Designing a minibinder for a WbuC family cupin

The target, a WbuC family cupin fold metalloprotein from Alteromonadaceae: MDIKLFNNQMFAKLDESAKSSVRRRSNCNIHEDYQASVQRLFITLYPDSYVRPHKHVQYDKWEFFLMISGEIAFLLFDDSGVCTHRYHLSATGENKGLEIPSGVWHAAVPLEQPATFFEVKQGPYIAMDDKGFASWAPQEGDTSVPDFLARLKHIQPGESVGGL

The starting binder, 73 residues long: MEVKMTFEQAKKMIKYAKENGVDSKPLSASGYISLRYIVYFKDPELHELAKELYNYRKKNGLFTQEELYEDQI

Backbone model:
């Protein structure tokens, strides 16, 4: 019998992995591999972890997010990098999670503390989803990332990420 | 245009990766990203080379599907 228990020990291990990661994040995949039709994972992000704003370009690639701990700003953008929506998500606050359809530019930005959330998304994982990275956002690893991330942390609807 | 690296530059990058716990198997996309940060702080000249190597591999489809999967959010 293959019972998967999500206990404090699992989350502590996930936090240790994220804390020591150069990318300052880690995930725990519940699904078997990249071909699974329903992908389920826990992710811990530290506030200095940069996930490049992206969208899923394939038909019906919805994505579900539910907070376990910490707080994030979940940001939506138009094609040019203007913030259209900002959602404050936390396990204890009013907004605990959300689901987005395919084709929506989004970013998840941890606020003051590491944040852990549960993600469910339609599989299989397809490399072409990586081609949906926003051209107005720096590549992961670029020296401009810390300033850009700080901007994302405070950006409000109507404001542009703009290169200036 | 093909990115070229001297043997000594490769040795430095491998050394820094090992010192910082980066997976030393064929570098995945995330491995190159981590290396870019590491070399930026230890040897800024190598940062540009690491960026060029990453971009070259990405542009030319030289990451396996499994390596790309390990980069998911």
């Amino acid at each position: 019998m293959d019972i998967k228990l999500f206990n404090n020990q699992m989350f502590a291990k996930l936090d240790e992995s994220a804390k020591s990661s150069v990318r300052r994040r880690s995930n725990c995949n519940i699904h078997e591999d990249y071909q699974a039709s329903v992908q389920r994972l826990f992710i811990t992000l530290y506030p200095d972890s940069y996930v490049r704003p992206h969208k899923h370009v394939q038909y019906d690639k919805w994505e579900f997010f539910l907070m376990i701990s910490g707080e994030i700003a979940f940001l939506l953008f138009d094609d040019s990098g203007v913030c259209t929506h900002r959602y404050h998500l936390s396990a204890t606050g009013e907004n605990k999670g959300l689901e987005i359809p395919s084709g929506v530019w989004h970013a998840a930005v941890p606020l003051e503390q590491p944040a852990t959330f549960f993600e469910v998304k339609q599989g299989p994982y397809i490399a072409m989803d990586d081609k949906g990275f926003a051209s107005w956002a720096p590549q992961e690893g670029d020296t401009s990332v810390p300033d850009f991330l700080a901007r994302l942390k405070h950006i409000q609807p109507g404001e542009s990420v703009g290169g200036l | 245009m093909e990115v070229k690296m001297t043997f000594e530059q490769a040795k430095k990058m491998i050394k820094y990766a090992k010192e910082n716990g980066v997976d030393s198997k064929p570098l995945s996309a995330s491995g190159y990203i981590s290396l870019r940060y590491i070399v930026y702080f230890k040897d800024p000249e190598l940062h540009e080379l690491a960026k060029e190597l990453y971009n070259y591999r990405k542009k030319n489809g030289l990451f396996t599907q499994e390596e790309l999967y390990e980069d998911q959010i």

The binder's helices 2 and 3 face the target's acidic loop from Q139 to T143, and helix 2 also reaches target V22 and R23. Helix 4 lies against a partly aromatic patch around target H31, Y34 and Y125. All structures and binding outcomes here are computed, not measured. Each round makes changes to the incumbent, the best binder so far.

Round 1. What happens when helix 2 takes S34D and Y40R? Prediction: the modelled interaction gets much weaker. In the starting design, S34 rests against target V22 and Y40 against target T143. The variant has no reliable placement, so its contacts are unknown. A charged aspartate may be costly beside a hydrophobic valine, but this pair cannot separate the two changes.

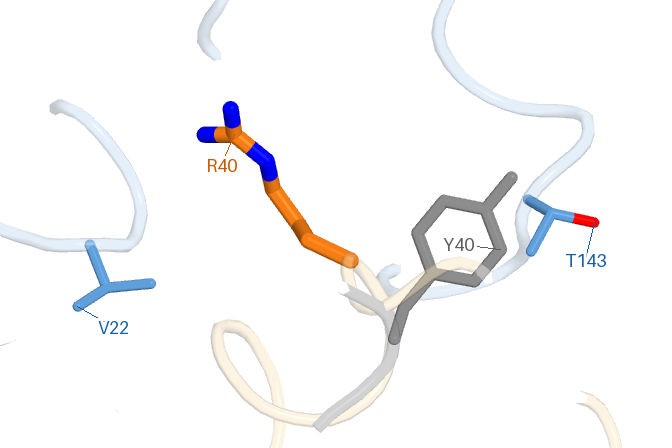
Y40R on the incumbent's pose near target V22 and T143, with the old side chain gray, the new one orange and target residues blue. In every panel, a dashed line is a polar contact in that particular model; the text follows the consensus of the predictions, so the two can differ.

Round 2. How does S34D fare with Q65L in helix 4? Prediction: the variant is expected to bind far more weakly, and its position on the target is uncertain. Aspartate again replaces the serine beside target V22, while leucine removes the polar tip of a glutamine that lay against target Y34. Either could be responsible.

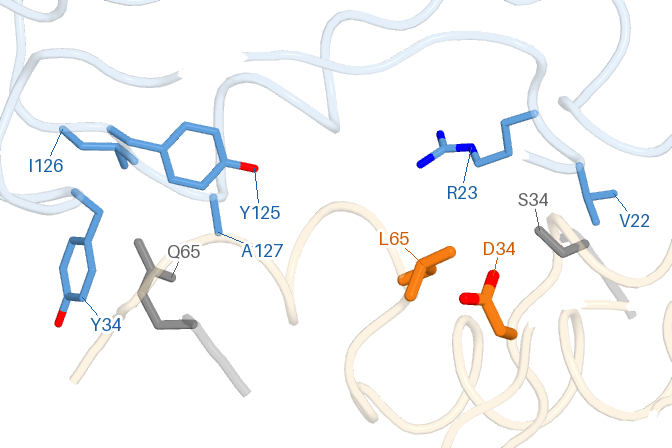
Q65L and S34D on the incumbent's pose, with target V22, R23, Y34 and Y125.

Round 3. What if S34D is paired with Y54R in helix 3? Prediction: the computed interaction is again much weaker, with no dependable pose. Y54R replaces a ring that packed against target Q139 with a flexible, charged chain. S34D is common to every round so far, making it the likeliest culprit, although it is never tested alone.

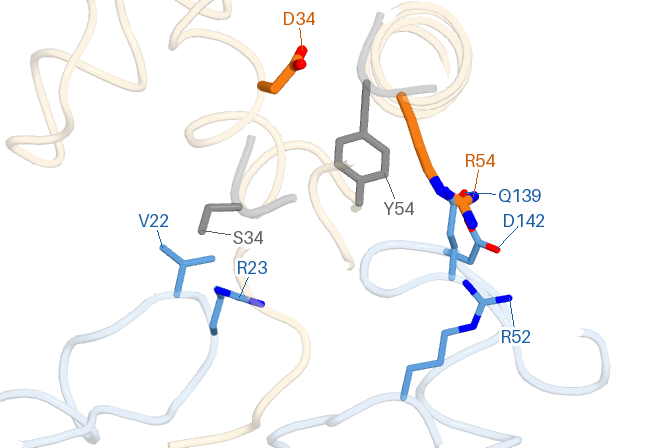
S34D and Y54R on the incumbent's pose, with target V22, R52, Q139 and D142.

Round 4. What do R36V in helix 2 and Y69E in helix 4 do? Prediction: modelled binding weakens sharply. R36 formed a salt bridge with target D142 and a hydrogen bond to the backbone of target E140. Y69 hydrogen-bonded to target N29 and H31 and packed against target D33, Y34 and Y125. No convincing complex emerges, but glutamate seems a poor substitute for that ring, especially near an aspartate.

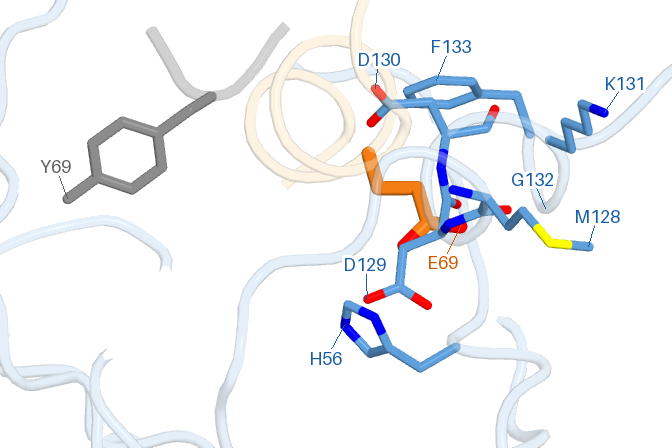
Y69E on the incumbent's pose, with target H56, D129, D130 and F133.

Round 5. What comes of Y40R with H47Y in helix 3? Prediction: the modelled interaction is essentially unchanged, and the starting design stays. R40 trades packing on target T143 for a hydrogen bond to the backbone of target D142. Y47 packs against and hydrogen-bonds to both residues, where histidine only grazed the loop. These added contacts bring no net gain. They do show that R40 can be accommodated, which further implicates S34D in round 1.

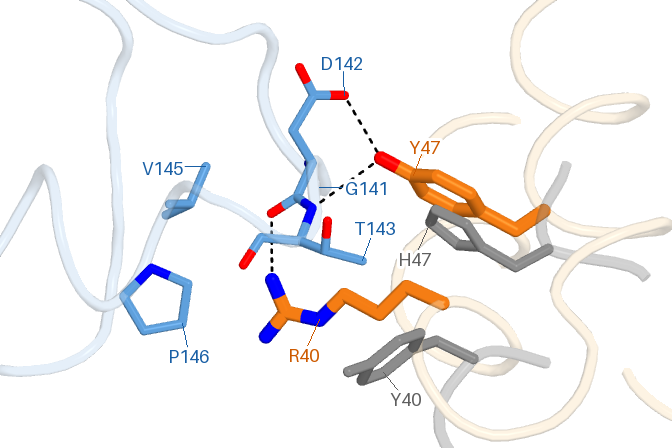
Y40R and H47Y with target G141, D142 and T143.

Round 6. How does the binder respond to Y37T in helix 2 and Y69W? Prediction: it is predicted to bind much more weakly. Threonine may be too short to reach target V22 as Y37 did. Tryptophan keeps position 69 aromatic, but is bulkier and lacks the hydroxyl suited to target N29 and H31. With no settled pose, both explanations remain inferences.

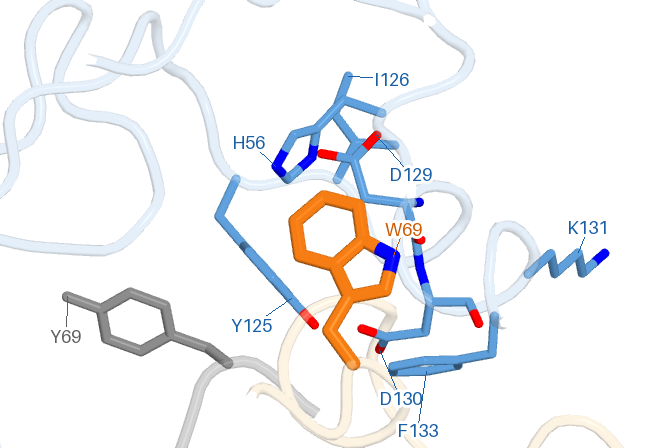
Y69W on the incumbent's pose, with target H56, Y125 and F133.

Round 7. What is the effect of S30Y in helix 2 and K58L in helix 3? Prediction: a large loss of modelled binding, leaving no trustworthy pose. K58 sat near the like charge of target R52, so removing it might have seemed helpful. S30, however, lay against target R23, where a tyrosine may not fit. The cost cannot be assigned to one change.

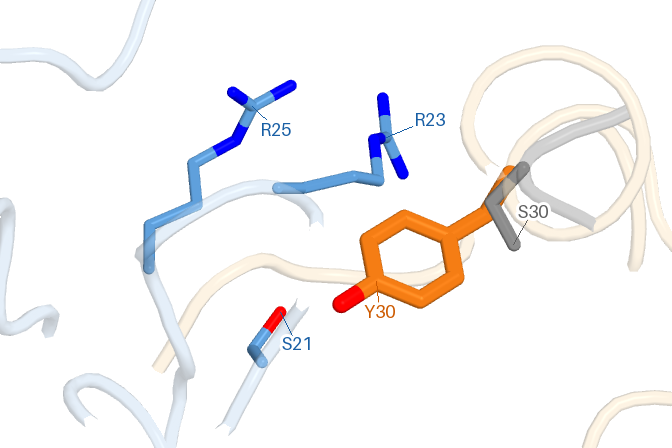
S30Y on the incumbent's pose, with target S21, R23 and R25.

Round 8. What happens with R36L and Y40R, both in helix 2? Prediction: the modelled interaction gets much stronger, and this variant becomes the incumbent. L36 only brushes target E140, giving up the arginine's hydrogen bond and salt bridge. R40 packs on target G141 and hydrogen-bonds to the backbone of target D142, while binder E2 gains contacts with target S21 and V22. The acidic loop may be better served by an arginine at 40 than by arginines at both 36 and 40, as in round 5, though neither change is isolated. Losing R36 is evidently tolerable here, which casts suspicion on Y69E in round 4.

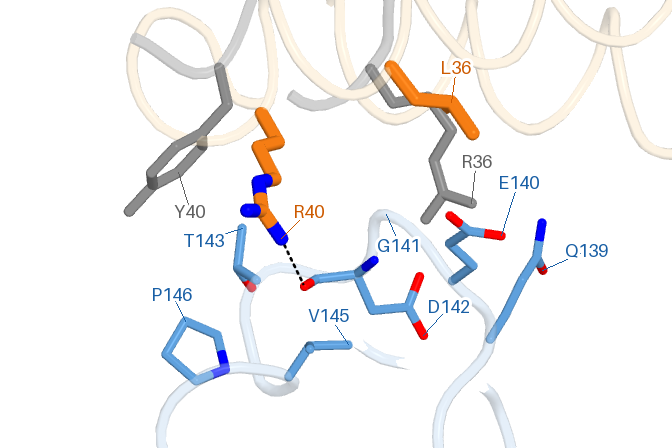
Y40R and R36L with the target loop from Q139 to T143.

Round 9. How does the new incumbent take F41L in helix 2 and D71E in helix 4? Prediction: it is expected to bind more weakly. F41 packed against target T143 and P146, whereas the smaller leucine scarcely reaches T143. E71 keeps the backbone hydrogen bond to target R23 but loses the salt bridge. The missing ring is a plausible cause, though the two effects are entangled.

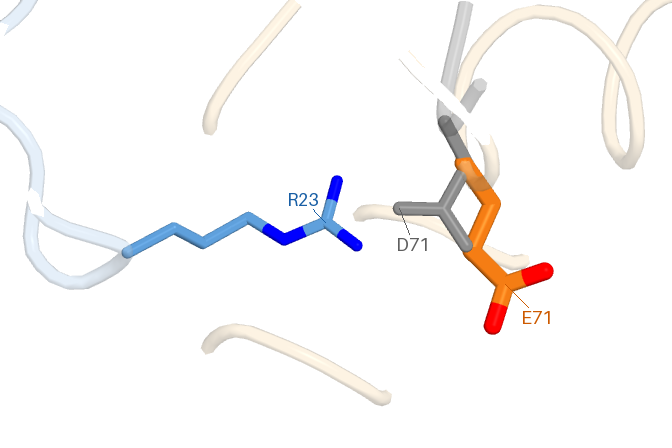
D71E beside target R23.

Round 10. What follows from K51D in helix 3 and D71P? Prediction: the computed interaction becomes far weaker, and the binder finds no clear placement. K51 formed a salt bridge with target D142, which an aspartate would be expected to repel. Proline at 71 could also distort the backbone that hydrogen-bonded to target R23.

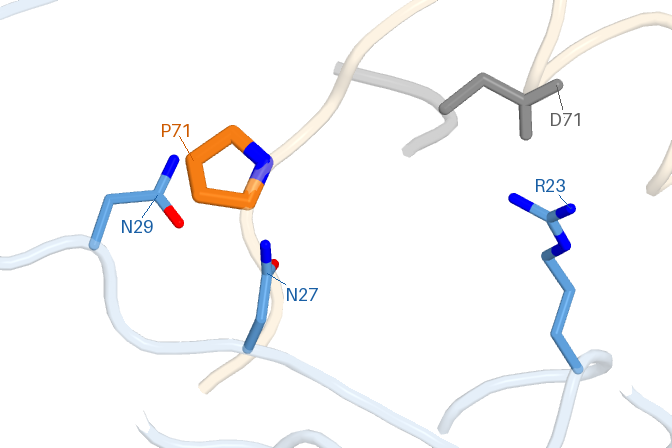
D71P on the incumbent's pose, with target R23, N27 and N29.

Round 11. What do Y37N and R40Y do to the design? Prediction: modelled binding falls steeply, with no credible pose. In the incumbent, Y37 spans target V22, R23 and E140 and hydrogen-bonds to E140, a reach that asparagine probably cannot match. Restoring tyrosine at 40 also removes the arginine that bonded to the loop's backbone.

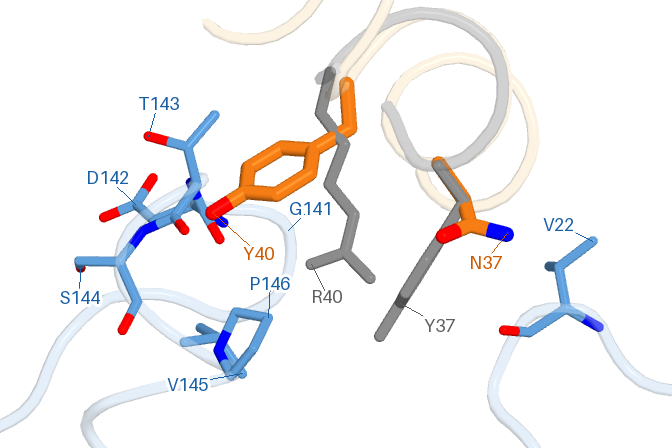
Y37N and R40Y on the incumbent's pose, with target V22, G141, D142 and T143.

Round 12. How does K51P combine with D71E? Prediction: the variant is predicted to bind far more weakly, and its pose is unresolved. Proline removes the lysine that paired with target D142 and may kink helix 3. D71E was part of a milder loss in round 9, so K51P is the stronger suspect.

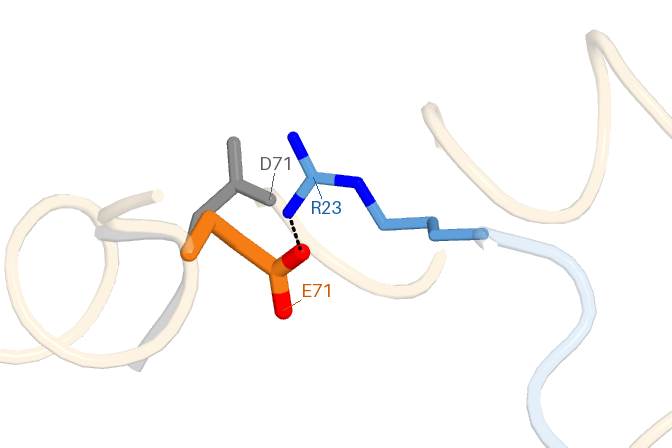
D71E next to target R23.

Round 13. What about L36F with R40K? Prediction: the modelled interaction gets much weaker, with no well-defined complex. Lysine keeps the charge but lacks arginine's flat guanidinium group, which may matter against target G141 and D142. Phenylalanine adds bulk where leucine only skimmed target E140, and could crowd the loop.

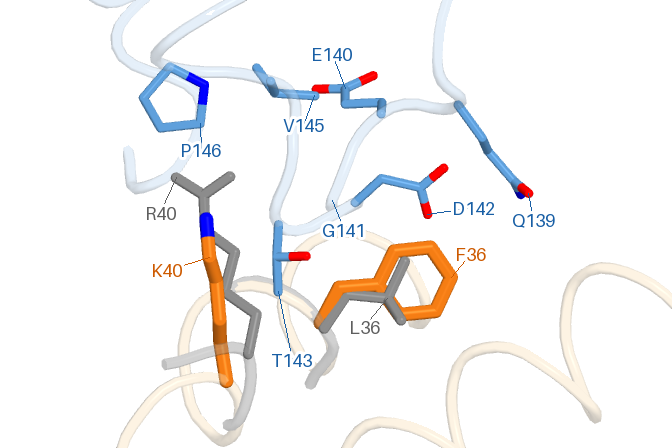
R40K and L36F with target E140, G141, D142 and T143.

Round 14. What results from H47Y together with Q65P? Prediction: a large drop in computed binding strength. Y47 packs along target G141 to T143 but loses histidine's hydrogen bond to the G141 backbone. P65 still touches target Y34, without glutamine's bond to the backbone of target A127. Elsewhere some packing is gained, but binder K51 loses its salt bridge, F41 leaves target P146, and D71 loses its backbone bond to target R23. Since H47Y appeared in the neutral round 5, proline disturbing helix 4 is the likelier explanation.

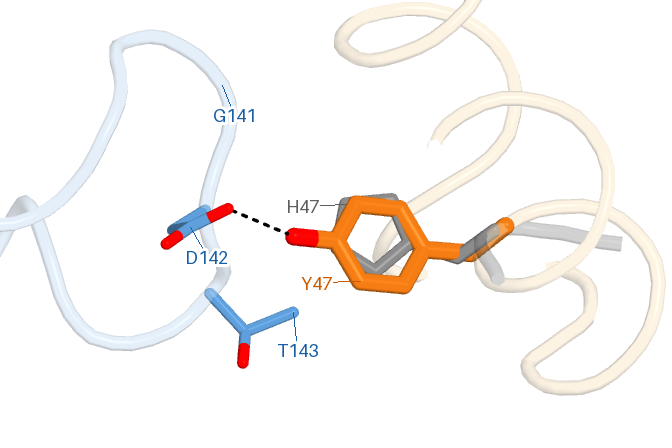
H47Y with target G141, D142 and T143.

Round 15. How do A29M in helix 2 and D71N fare? Prediction: the variant is predicted to bind more tightly and takes over as incumbent. Position 29 makes no lasting target contact before or after. N71 keeps the backbone hydrogen bond to target R23 and gives up the salt bridge. Binder Q65 and L68 now pack on target Y125, although Q65 loses its bond to target A127 and binder K58 approaches the like charge of target R52. Better seating of helix 4 may contribute, but the contacts do not reveal which change helps.

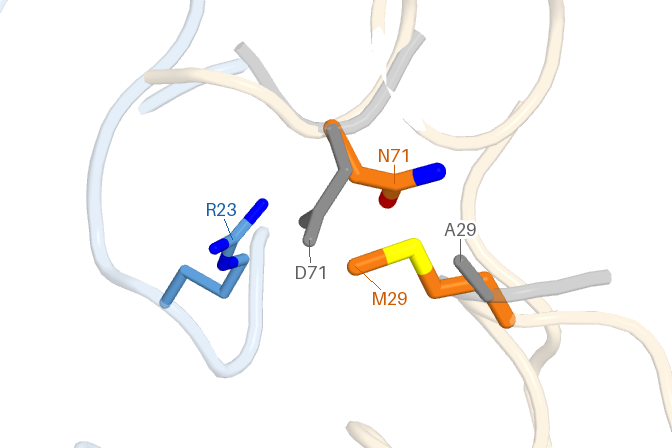
D71N and A29M, with target R23.

Round 16. What happens with R40Y and Q65F? Prediction: the modelled interaction weakens greatly, and no reliable pose remains. As in round 11, R40Y removes the arginine's hold on target G141 and D142. Phenylalanine might seem suited to target Y34 and Y125, but its rigid ring may not fit where the slender glutamine lay.

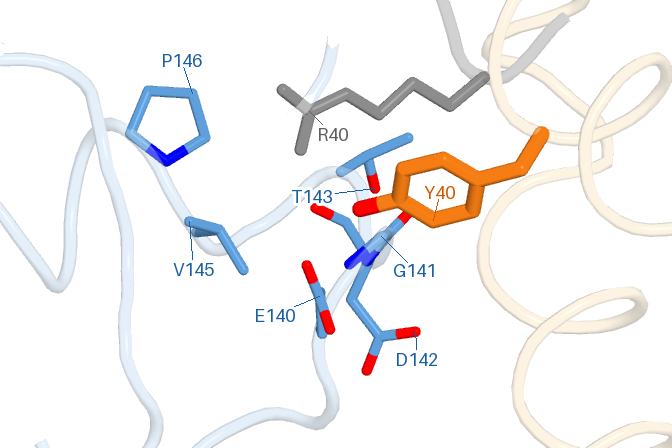
R40Y on the incumbent's pose, with target G141, D142 and T143.

Round 17. What is the effect of L36A with E66K in helix 4? Prediction: the design is expected to bind more weakly. Alanine loses leucine's light touch on target E140 and G141, and K66 no longer packs on target Y34 as glutamate did. Binder K58 moves away from target R52, yet that does not compensate. Modest contacts at these positions may therefore matter.

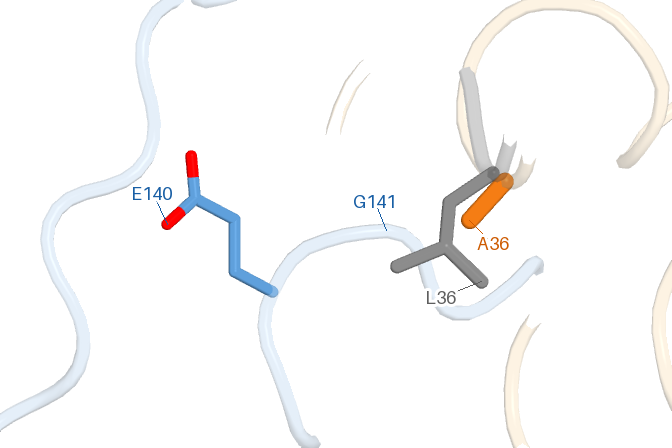
L36A with target E140 and G141.

Round 18. How does F41L fare with Q65K? Prediction: the computed interaction gets weaker. L41 again loses target P146 and hardly meets target T143. K65 keeps the packing on target Y34 and Y125 and adds a hydrogen bond to the Y125 backbone, while binder L68 loses target A127. The same packing loss accompanied round 9, suggesting that position 41 benefits from its ring.

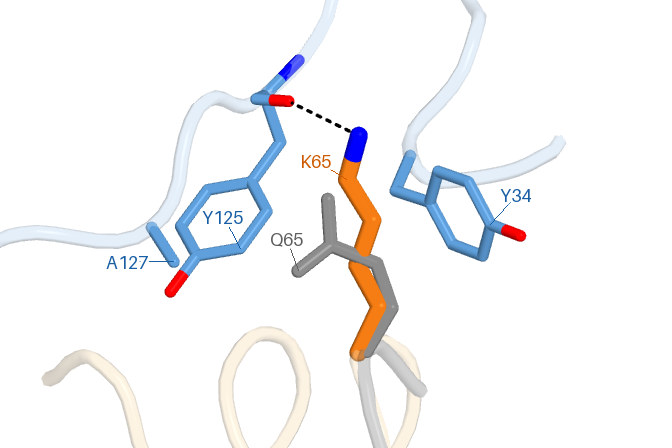
Q65K with target Y34, Y125 and A127.

The best design is the incumbent from round 15, carrying A29M, R36L, Y40R and D71N. It has a confidently modelled interface and is predicted to bind much more tightly than the starting design.

Its sequence: MEVKMTFEQAKKMIKYAKENGVDSKPLSMSGYISLLYIVRFKDPELHELAKELYNYRKKNGLFTQEELYENQI

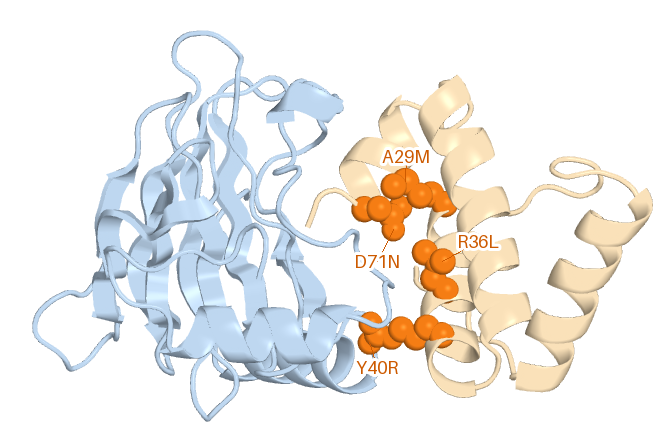
The final complex, with the target pale blue, the binder pale orange and the side chains that differ from the start as orange spheres.

Because the changes came in pairs, the preferences at single positions are inferences. At the target's acidic loop, the predictions favor arginine at binder position 40 against G141 and D142, leucine at 36, and lysine at 51 for the salt bridge to D142. Binder H47 bonds to the same loop, and tyrosine there offers no evident advantage. Aromatic rings are favored at 41, on target T143 and P146, and at 37, where tyrosine spans target V22, R23 and E140.

On helix 4, the predictions favor tyrosine at 69, hydrogen-bonding to target N29 and H31, with binder Q65, E66 and L68 packing around target Y34 and Y125. Neutral asparagine suits position 71, keeping the backbone bond to target R23 without a salt bridge. The binder's untested tail also sits in the interface: Q72 bonds to target K121, and I73 packs on target N27, L41 and I43.

The predictions argue against aspartate at binder positions 34 or 51, prolines in the contacting helices, large rings at 30, 36 or 65, and smaller side chains at 37 or 41. Extra hydrogen bonds and salt bridges do not reliably strengthen the modelled interaction, and side chains that fit the local shape appear to matter at least as much.